The starting design was a 120-residue nanobody (VHH) that lay across the strands of a bacterial ester cyclase, with its CDR3 reaching a neighbouring helix and loop.

Target sequence: MTDARTVIDAHIDAFNTREPANEPWSSDAELIAPGGSFAGRDQVLGFLSVFQGAFPDGRLSVHSYVIDAEHASVEGVFAGVHDGVLQSPQGAVDPTGRSVTFRWSATYGVRGSELVSEHLYFDQLDFLGQLGLLPG

Starting nanobody: ELQLVESGGGLVQAGGSLTVSCAASGDTGNIYWMGWSRQAPGKERELVAEILRRGIIIYADTVKGRFTISRDNAKNTLYLQMNSLKPEDTAMYYCAADTRLSDGKFKRHWGQGTQVTVSG

A model of the two together, with the target as the first chain:
């Protein structure tokens, strides 16, 4: 039986190595993030690619896990330099060259060796502020 | 091929200090990330500290304030200075690096590890 930590670590490794074929997302996966929901594996991968595109050296790291039989909650950090275009619902943002480091947390639903859901939380005000994208 | 070799592990008493190092050799020009992870017996591997190409440094909460990561680019050597060591820091310490490939992907490389044992 594949435990939830192994599945989450496979996702983190696939994200960091830019290997979407290795992502454990199910075909019916759901991701809920600040500002949007994404249904199905392709939309989930699309969401993840926004960060990978905007931050070509961007990395996820997990610092703590709380694991239940069907669920896991994690706390982690995303860090990188804004050297690519950031595609957002409000339009594309050209590279700012600024660094970001922000904490995130997520609750994952796991089914067998697959991720079936992610509920992702991070401080968007902090993120945008680090990029210099807030008024004032 | 990139190769990573850790050294400097050993036995140290609680409250003591130890520095481990990781020498990178081979195809070192494409290293974008380096870091330290550790694995205690019967536990999962966990991140300790990492340094990104642009100098961003991240520490696990359990070591922040006690451990310092640094990199000597001229020697392609990564260091982890560990102060105020506790028995729970006992683990095999692994060096890791990601190299950027021409298609924009990254390949992860691991060293064989160096044992740190904190007594007391």
């Amino acid at each position: 039986m594949t435990d939830a930590r192994t599945v989450i670590d496979a996702h983190i490794d696939a994200f960091n190595t830019r290997e979407p074929a290795n992502e454990p997302w199910s075909s019916d996966a759901e991701l809920i993030a600040p500002g949007g929901s994404f249904a199905g594996r392709d939309q989930v991968l699309g969401f993840l690619s926004v960060f990978q595109g905007a931050f070509p050296d961007g990395r996820l790291s997990v610092h703590s896990y709380v694991i239940d039989a069907e669920h896991a909650s994690v706390e982690g950090v995303f860090a990188g330099v804004h050297d690519g275009v950031l595609q957002s619902p409000q339009g594309a943002v050209d590279p700012t060259g600024r660094s970001v480091t922000f904490r995130w947390s997520a609750t994952y639903g796991v089914r067998g060796s697959e991720l079936v859901s992610e509920h992702l939380y991070f401080d968007q005000l902090d993120f945008l502020g680090q990029l210099g994208l807030l008024p004032g | 091929e990139l190769q990573l070799v850790e050294s400097g592990g050993g036995l140290v008493q609680a409250g003591g200090s130890l520095t481990v190092s990781c020498a990178a050799s081979g195809d070192t020009g494409n290293i974008y990330w380096m870091g330290w992870s550790r694995q205690a017996p019967g536990k999962e591997r966990e991140l300790v500290a990492e340094i990104l190409r642009r100098g961003i440094i991240i520490y696990a909460d359990t070591v922040k304030g006690r451990f310092t990561i640094s990199r000597d680019n001229a020697k392609n050597t990564l260091y982890l200075q560990m102060n105020s060591l506790k028995p729970e820091d006992t683990a095999m310490y692994y060096c890791a690096a990601d190299t950027r490939l021409s298609d924009g992907k990254f390949k992860r490389h691991w060293g064989q590890g160096t044992q740190v044992t904190v007594s007391g």

All structures were computed rather than measured, as was every verdict on whether a substitution helped, harmed or preserved binding. Numbering is sequential along each chain, not by an antibody scheme.

The target's Arg59 sat at the centre of the site, packed against binder Trp33 and Leu52 and salt-bridged to binder Glu50 and Asp98. Around it, binder Arg54, Asp61 and Lys105 paired with target Asp83, Arg103 and Glu19 respectively, and binder Phe106 shared a backbone hydrogen bond with target Thr17.

The first candidate, tyrosine 59 to valine in the binder's CDR2, was expected to bind much as the starting design did. Both side chains only grazed target His63, so there was probably little to lose. The starting design remained the incumbent, the best so far.

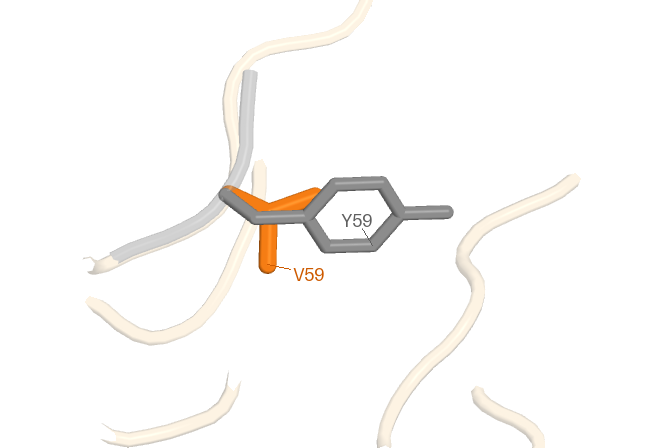
Binder tyrosine 59 (gray) to valine (orange), with no target residue (blue in close-ups) near enough to be drawn. Here and below, any dashes link polar atoms that lie close in one sampled model; the text goes by what most predictions agree on, which may be fewer bonds.

Computed for aspartate 98 to isoleucine in CDR3: much weaker binding. Isoleucine gave up the salt bridge to target Arg59 and hardly reached that residue, apparently offering nothing in exchange. The binder also lost its salt bridge to target Glu19 and its backbone bond to Thr17.

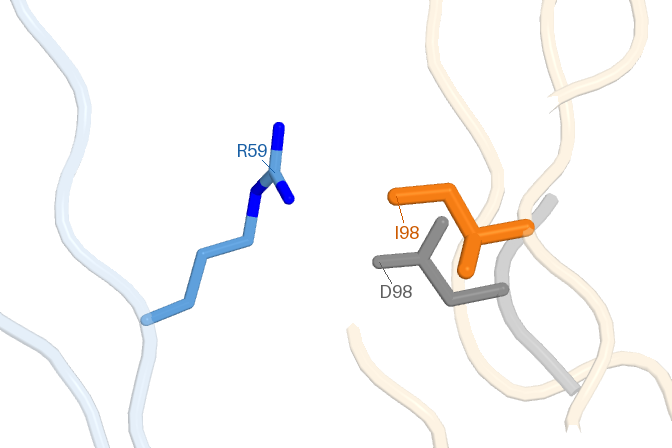
Aspartate 98 to isoleucine, with target Arg59.

The tyrosine 32 to arginine variant, in CDR1, probably bound more strongly, according to the prediction. Tyrosine had skimmed target Asp57, whereas arginine packed against it, plausibly helped by their opposite charges. Binder Arg108 also gained a salt bridge to target Asp13. This candidate became the incumbent.

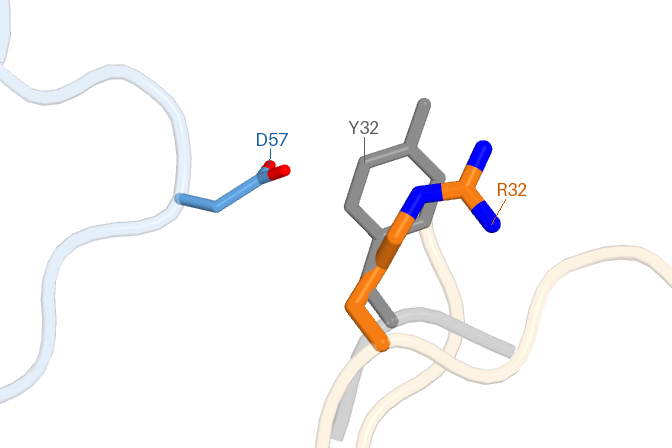
Tyrosine 32 to arginine, with target Asp57.

Our model suggested that aspartate 98 to glutamate did not appreciably affect recognition of the target. The longer acid kept the salt bridge to target Arg59, which seemed to tolerate either reach. The substitution was not kept.

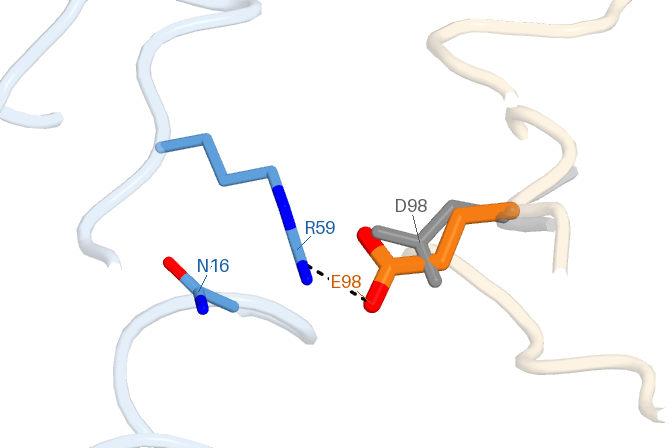
Aspartate 98 to glutamate, with target Asn16 and Arg59.

The CDR2 variant isoleucine 58 to serine behaved in the model as the incumbent's equal and was not adopted. Packing on target Val77 gave way to a glancing contact with His63, suggesting that this hydrophobic contact contributed little.

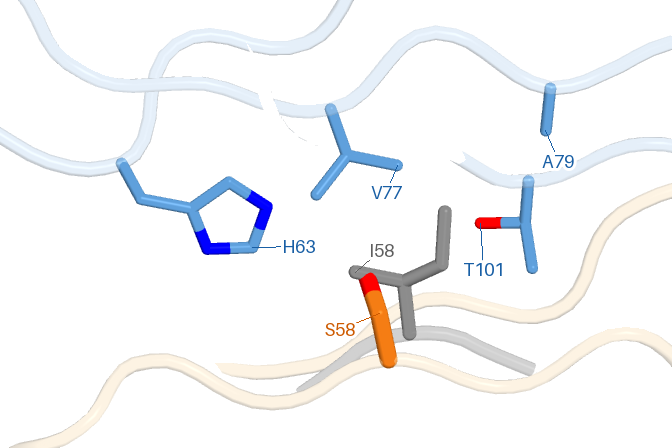
Isoleucine 58 to serine, with target His63, Val77, Ala79 and Thr101.

Against the target, the phenylalanine 106 to leucine form was predicted to perform on a par with the incumbent. This CDR3 residue stopped packing on target Arg18 and Asp57 but kept both its packing and its backbone bond with Thr17. A smaller hydrophobic group appeared sufficient, though phenylalanine stayed.

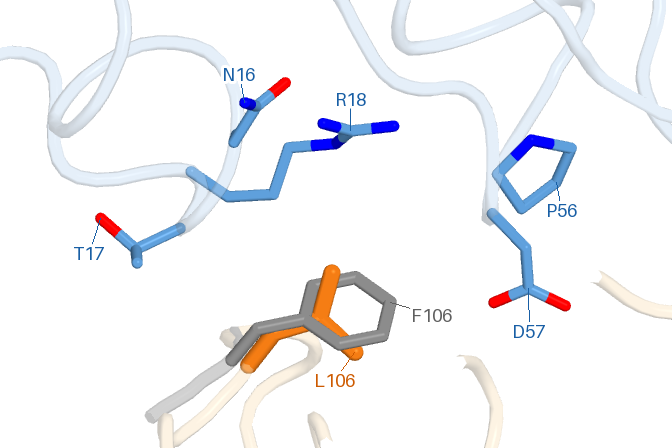
Phenylalanine 106 to leucine, with target Thr17, Arg18 and Asp57.

The aspartate 98 to tryptophan mutant was expected to bind more avidly than the incumbent, and replaced it. The salt bridge disappeared, but the broad ring lay against target Asn16, Thr17 and Arg59, and binder Arg108 no longer sat near the like charge of Arg59. Aromatic faces suit arginine's flat, positive tip. Taken with isoleucine and glutamate, this suggested that position 98 needed to engage Arg59, whether by charge or by extensive packing.

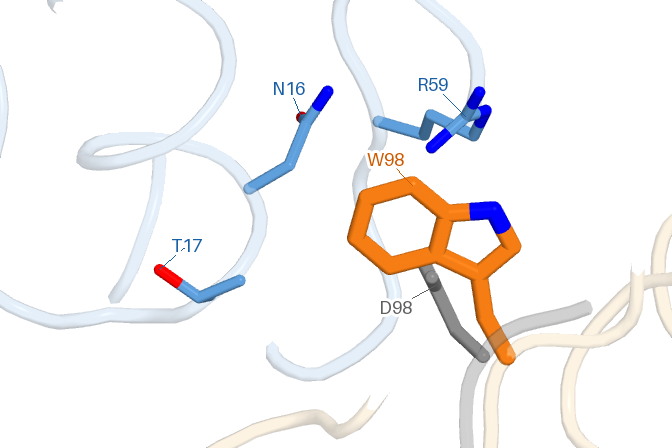
Aspartate 98 to tryptophan, with target Asn16, Thr17 and Arg59.

Computed for tryptophan 33 to lysine in CDR1: far weaker binding. Lysine still lay against target Asp57 and Arg59, and even added hydrogen bonds to the backbone of Asp57 and Gly58. Replacing a ring with a positive charge beside Arg59 may have outweighed those bonds.

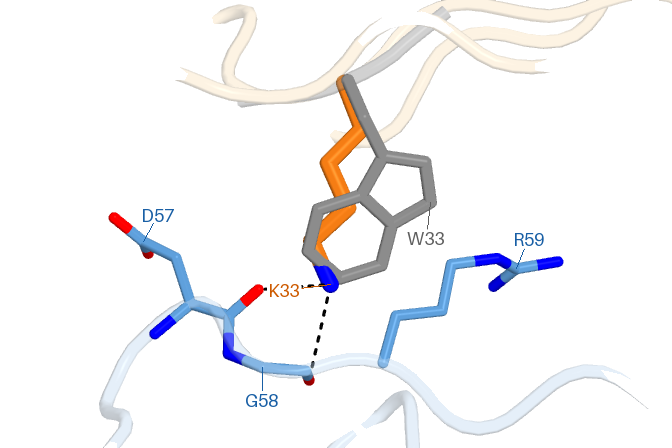
Tryptophan 33 to lysine, with target Asp57, Gly58 and Arg59.

The arginine 108 to serine variant, in CDR3, was predicted to bind about as strongly as the incumbent, which stood. Serine made no lasting contact with the target, so arginine's salt bridge to target Asp13 looked dispensable.

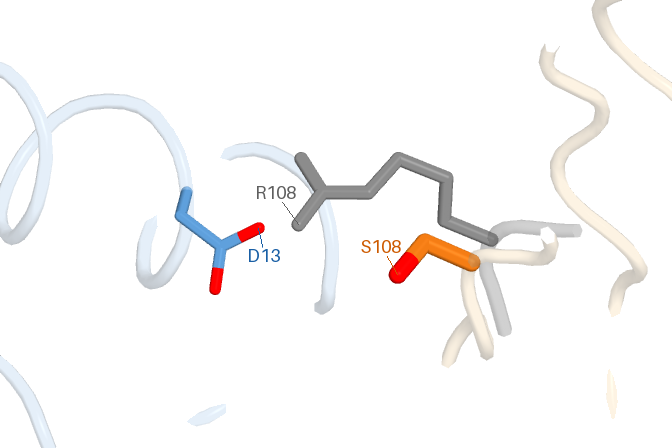
Arginine 108 to serine, with target Asp13.

Our model suggested that changing binder tyrosine 59 to alanine left recognition essentially unchanged. Like tyrosine and valine, alanine merely brushed target His63, and size seemed unimportant here. Tyrosine was retained.

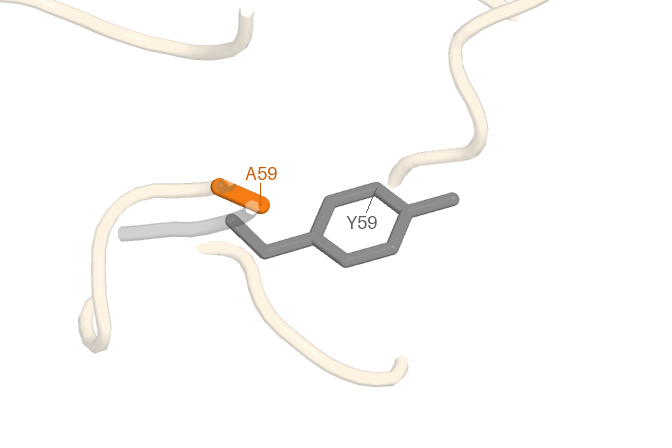
Binder tyrosine 59 to alanine, with no target residue near enough to be drawn.

The tryptophan 33 to phenylalanine candidate behaved computationally as a binder equivalent to the incumbent and was not carried forward. The smaller ring still rested on target Asp57 and Arg59. Some packing elsewhere was lost, but an uncharged aromatic appeared to serve where lysine had not.

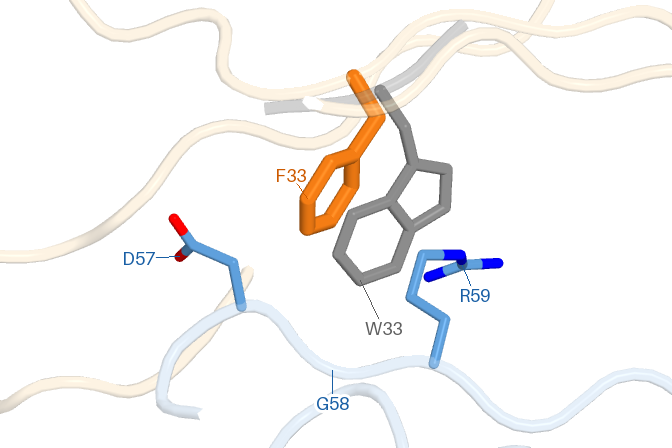
Tryptophan 33 to phenylalanine, with target Asp57, Gly58 and Arg59.

Against the target, the phenylalanine 106 to serine form performed far worse than the incumbent in the model. The backbone bond to target Thr17 survived, but packing on Arg18 and Asp57 vanished. Leucine had shed those same contacts while still packing on Thr17, so the position probably needed some hydrophobic bulk against the target.

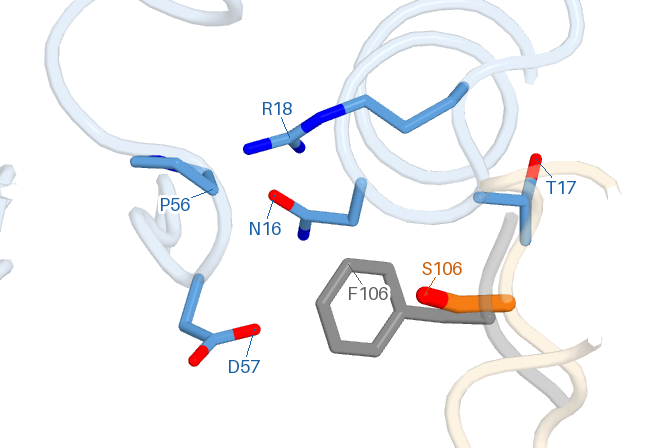
Phenylalanine 106 to serine, with target Thr17, Arg18 and Asp57.

The glycine 104 to leucine mutant, in CDR3, was expected to bind much less avidly than the incumbent. Glycine had scarcely met target Arg18, while leucine pressed against both Arg18 and Pro56. However, binder Lys105 lost its packing on target Arg18, as did binder Arg32 on target Asp57. Leucine may have crowded them, or the loop may have needed glycine's flexibility.

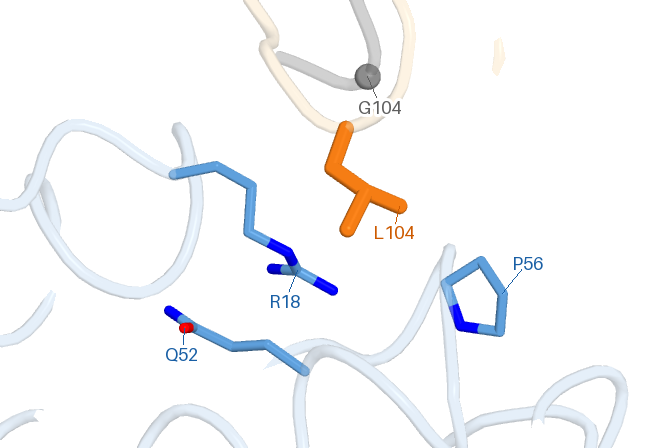
Glycine 104 to leucine, with target Arg18, Gln52 and Pro56.

Computed for isoleucine 56 to tryptophan in the binder's CDR2: a large loss of binding. The ring kept contact with target Ser99 but traded Gly80 for Ala79. Binder Ile58 came away from Ala79, and binder Arg54 lost its salt bridge to target Asp83, suggesting that tryptophan was too bulky for this spot.

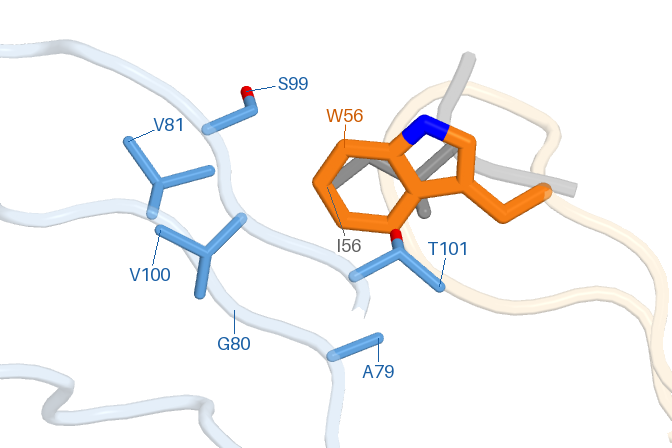
Isoleucine 56 to tryptophan, with target Ala79, Gly80 and Ser99.

The leucine 52 to phenylalanine variant, also in CDR2, was predicted to bind more strongly and became the incumbent. Leucine had rested on target Ala79, whereas phenylalanine spanned Asp57 and Val81. The ring probably filled the space between the target's loop and strand more fully.

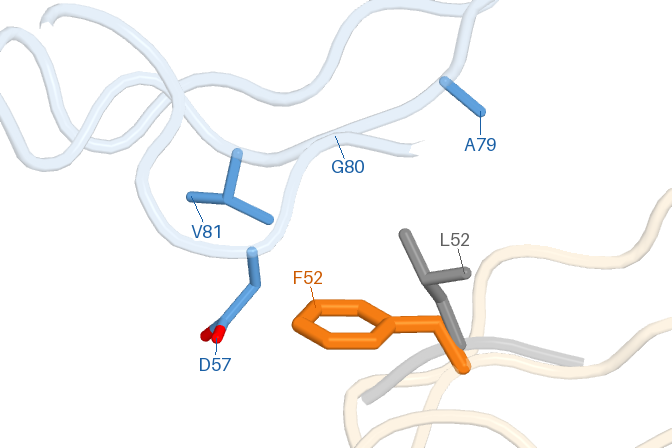
Leucine 52 to phenylalanine, with target Asp57, Ala79 and Val81.

Our model suggested that lysine 105 to arginine in CDR3 made little difference to recognition. Either residue lay against target Arg18 and Glu19 and formed a salt bridge with the latter, so a long, positive side chain seemed enough. Lysine stayed.

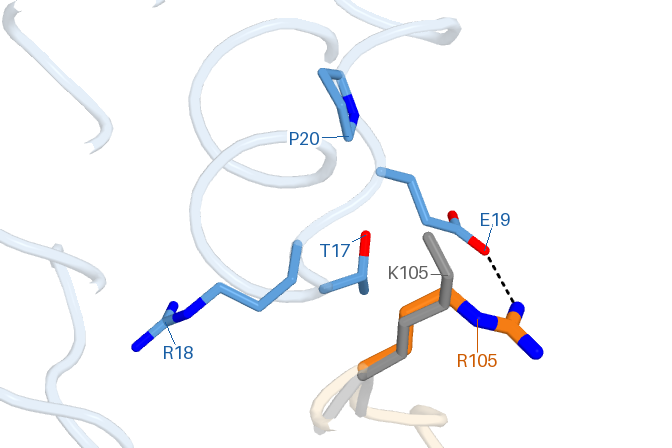
Lysine 105 to arginine, with target Arg18 and Glu19.

The tryptophan 33 to histidine candidate behaved in the prediction much like the incumbent and did not displace it. Histidine preserved the packing on target Arg59 and a hydrogen bond that tryptophan by then made to the Asp57 backbone, while exchanging packing on Ala79 for Asp57. Again, a smaller ring appeared adequate.

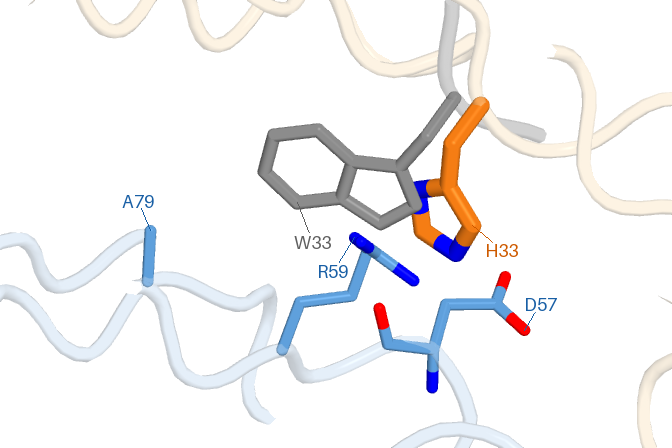
Tryptophan 33 to histidine, with target Asp57, Arg59 and Ala79.

The best design overall combined tyrosine 32 to arginine, leucine 52 to phenylalanine and aspartate 98 to tryptophan. It was predicted to bind far better than the starting design, and its interface was modelled with confidence.

Final nanobody: ELQLVESGGGLVQAGGSLTVSCAASGDTGNIRWMGWSRQAPGKERELVAEIFRRGIIIYADTVKGRFTISRDNAKNTLYLQMNSLKPEDTAMYYCAAWTRLSDGKFKRHWGQGTQVTVSG

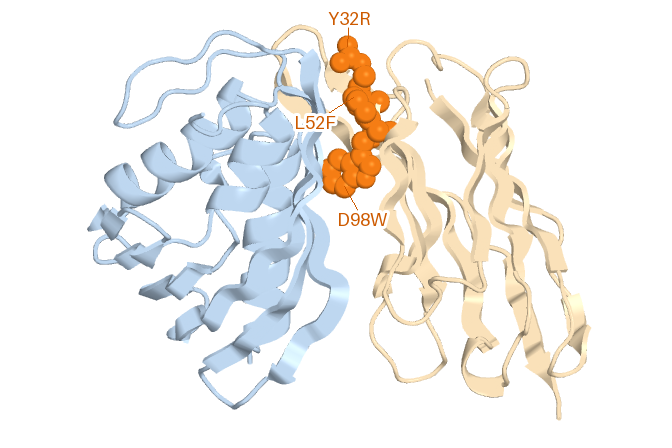
The final complex, with the target pale blue, the binder pale orange and the side chains that differ from the start as orange spheres.

The predictions favored a binder that surrounded target Arg59 and Asp57 with rings and complementary charges. On the binder, that meant tryptophan over an acid at 98, phenylalanine at 52, an aromatic at 33, and arginine at 32, which ended up salt-bridged to target Asp57. They also favored hydrophobic bulk at 106 and keeping Gly104 and Ile56. Either lysine or arginine served at 105, while binder positions 58, 59 and 108 tolerated smaller residues. The salt bridges from binder Glu50, Arg54 and Asp61 were present in the final design but were never tested directly.

The substitutions to avoid were those that disengaged position 98 from target Arg59, put lysine beside that arginine at 33, stripped the packing from 106, or added bulk at 56 or 104. New contacts alone did not ensure better predicted binding, particularly when they came at the expense of their neighbours' contacts.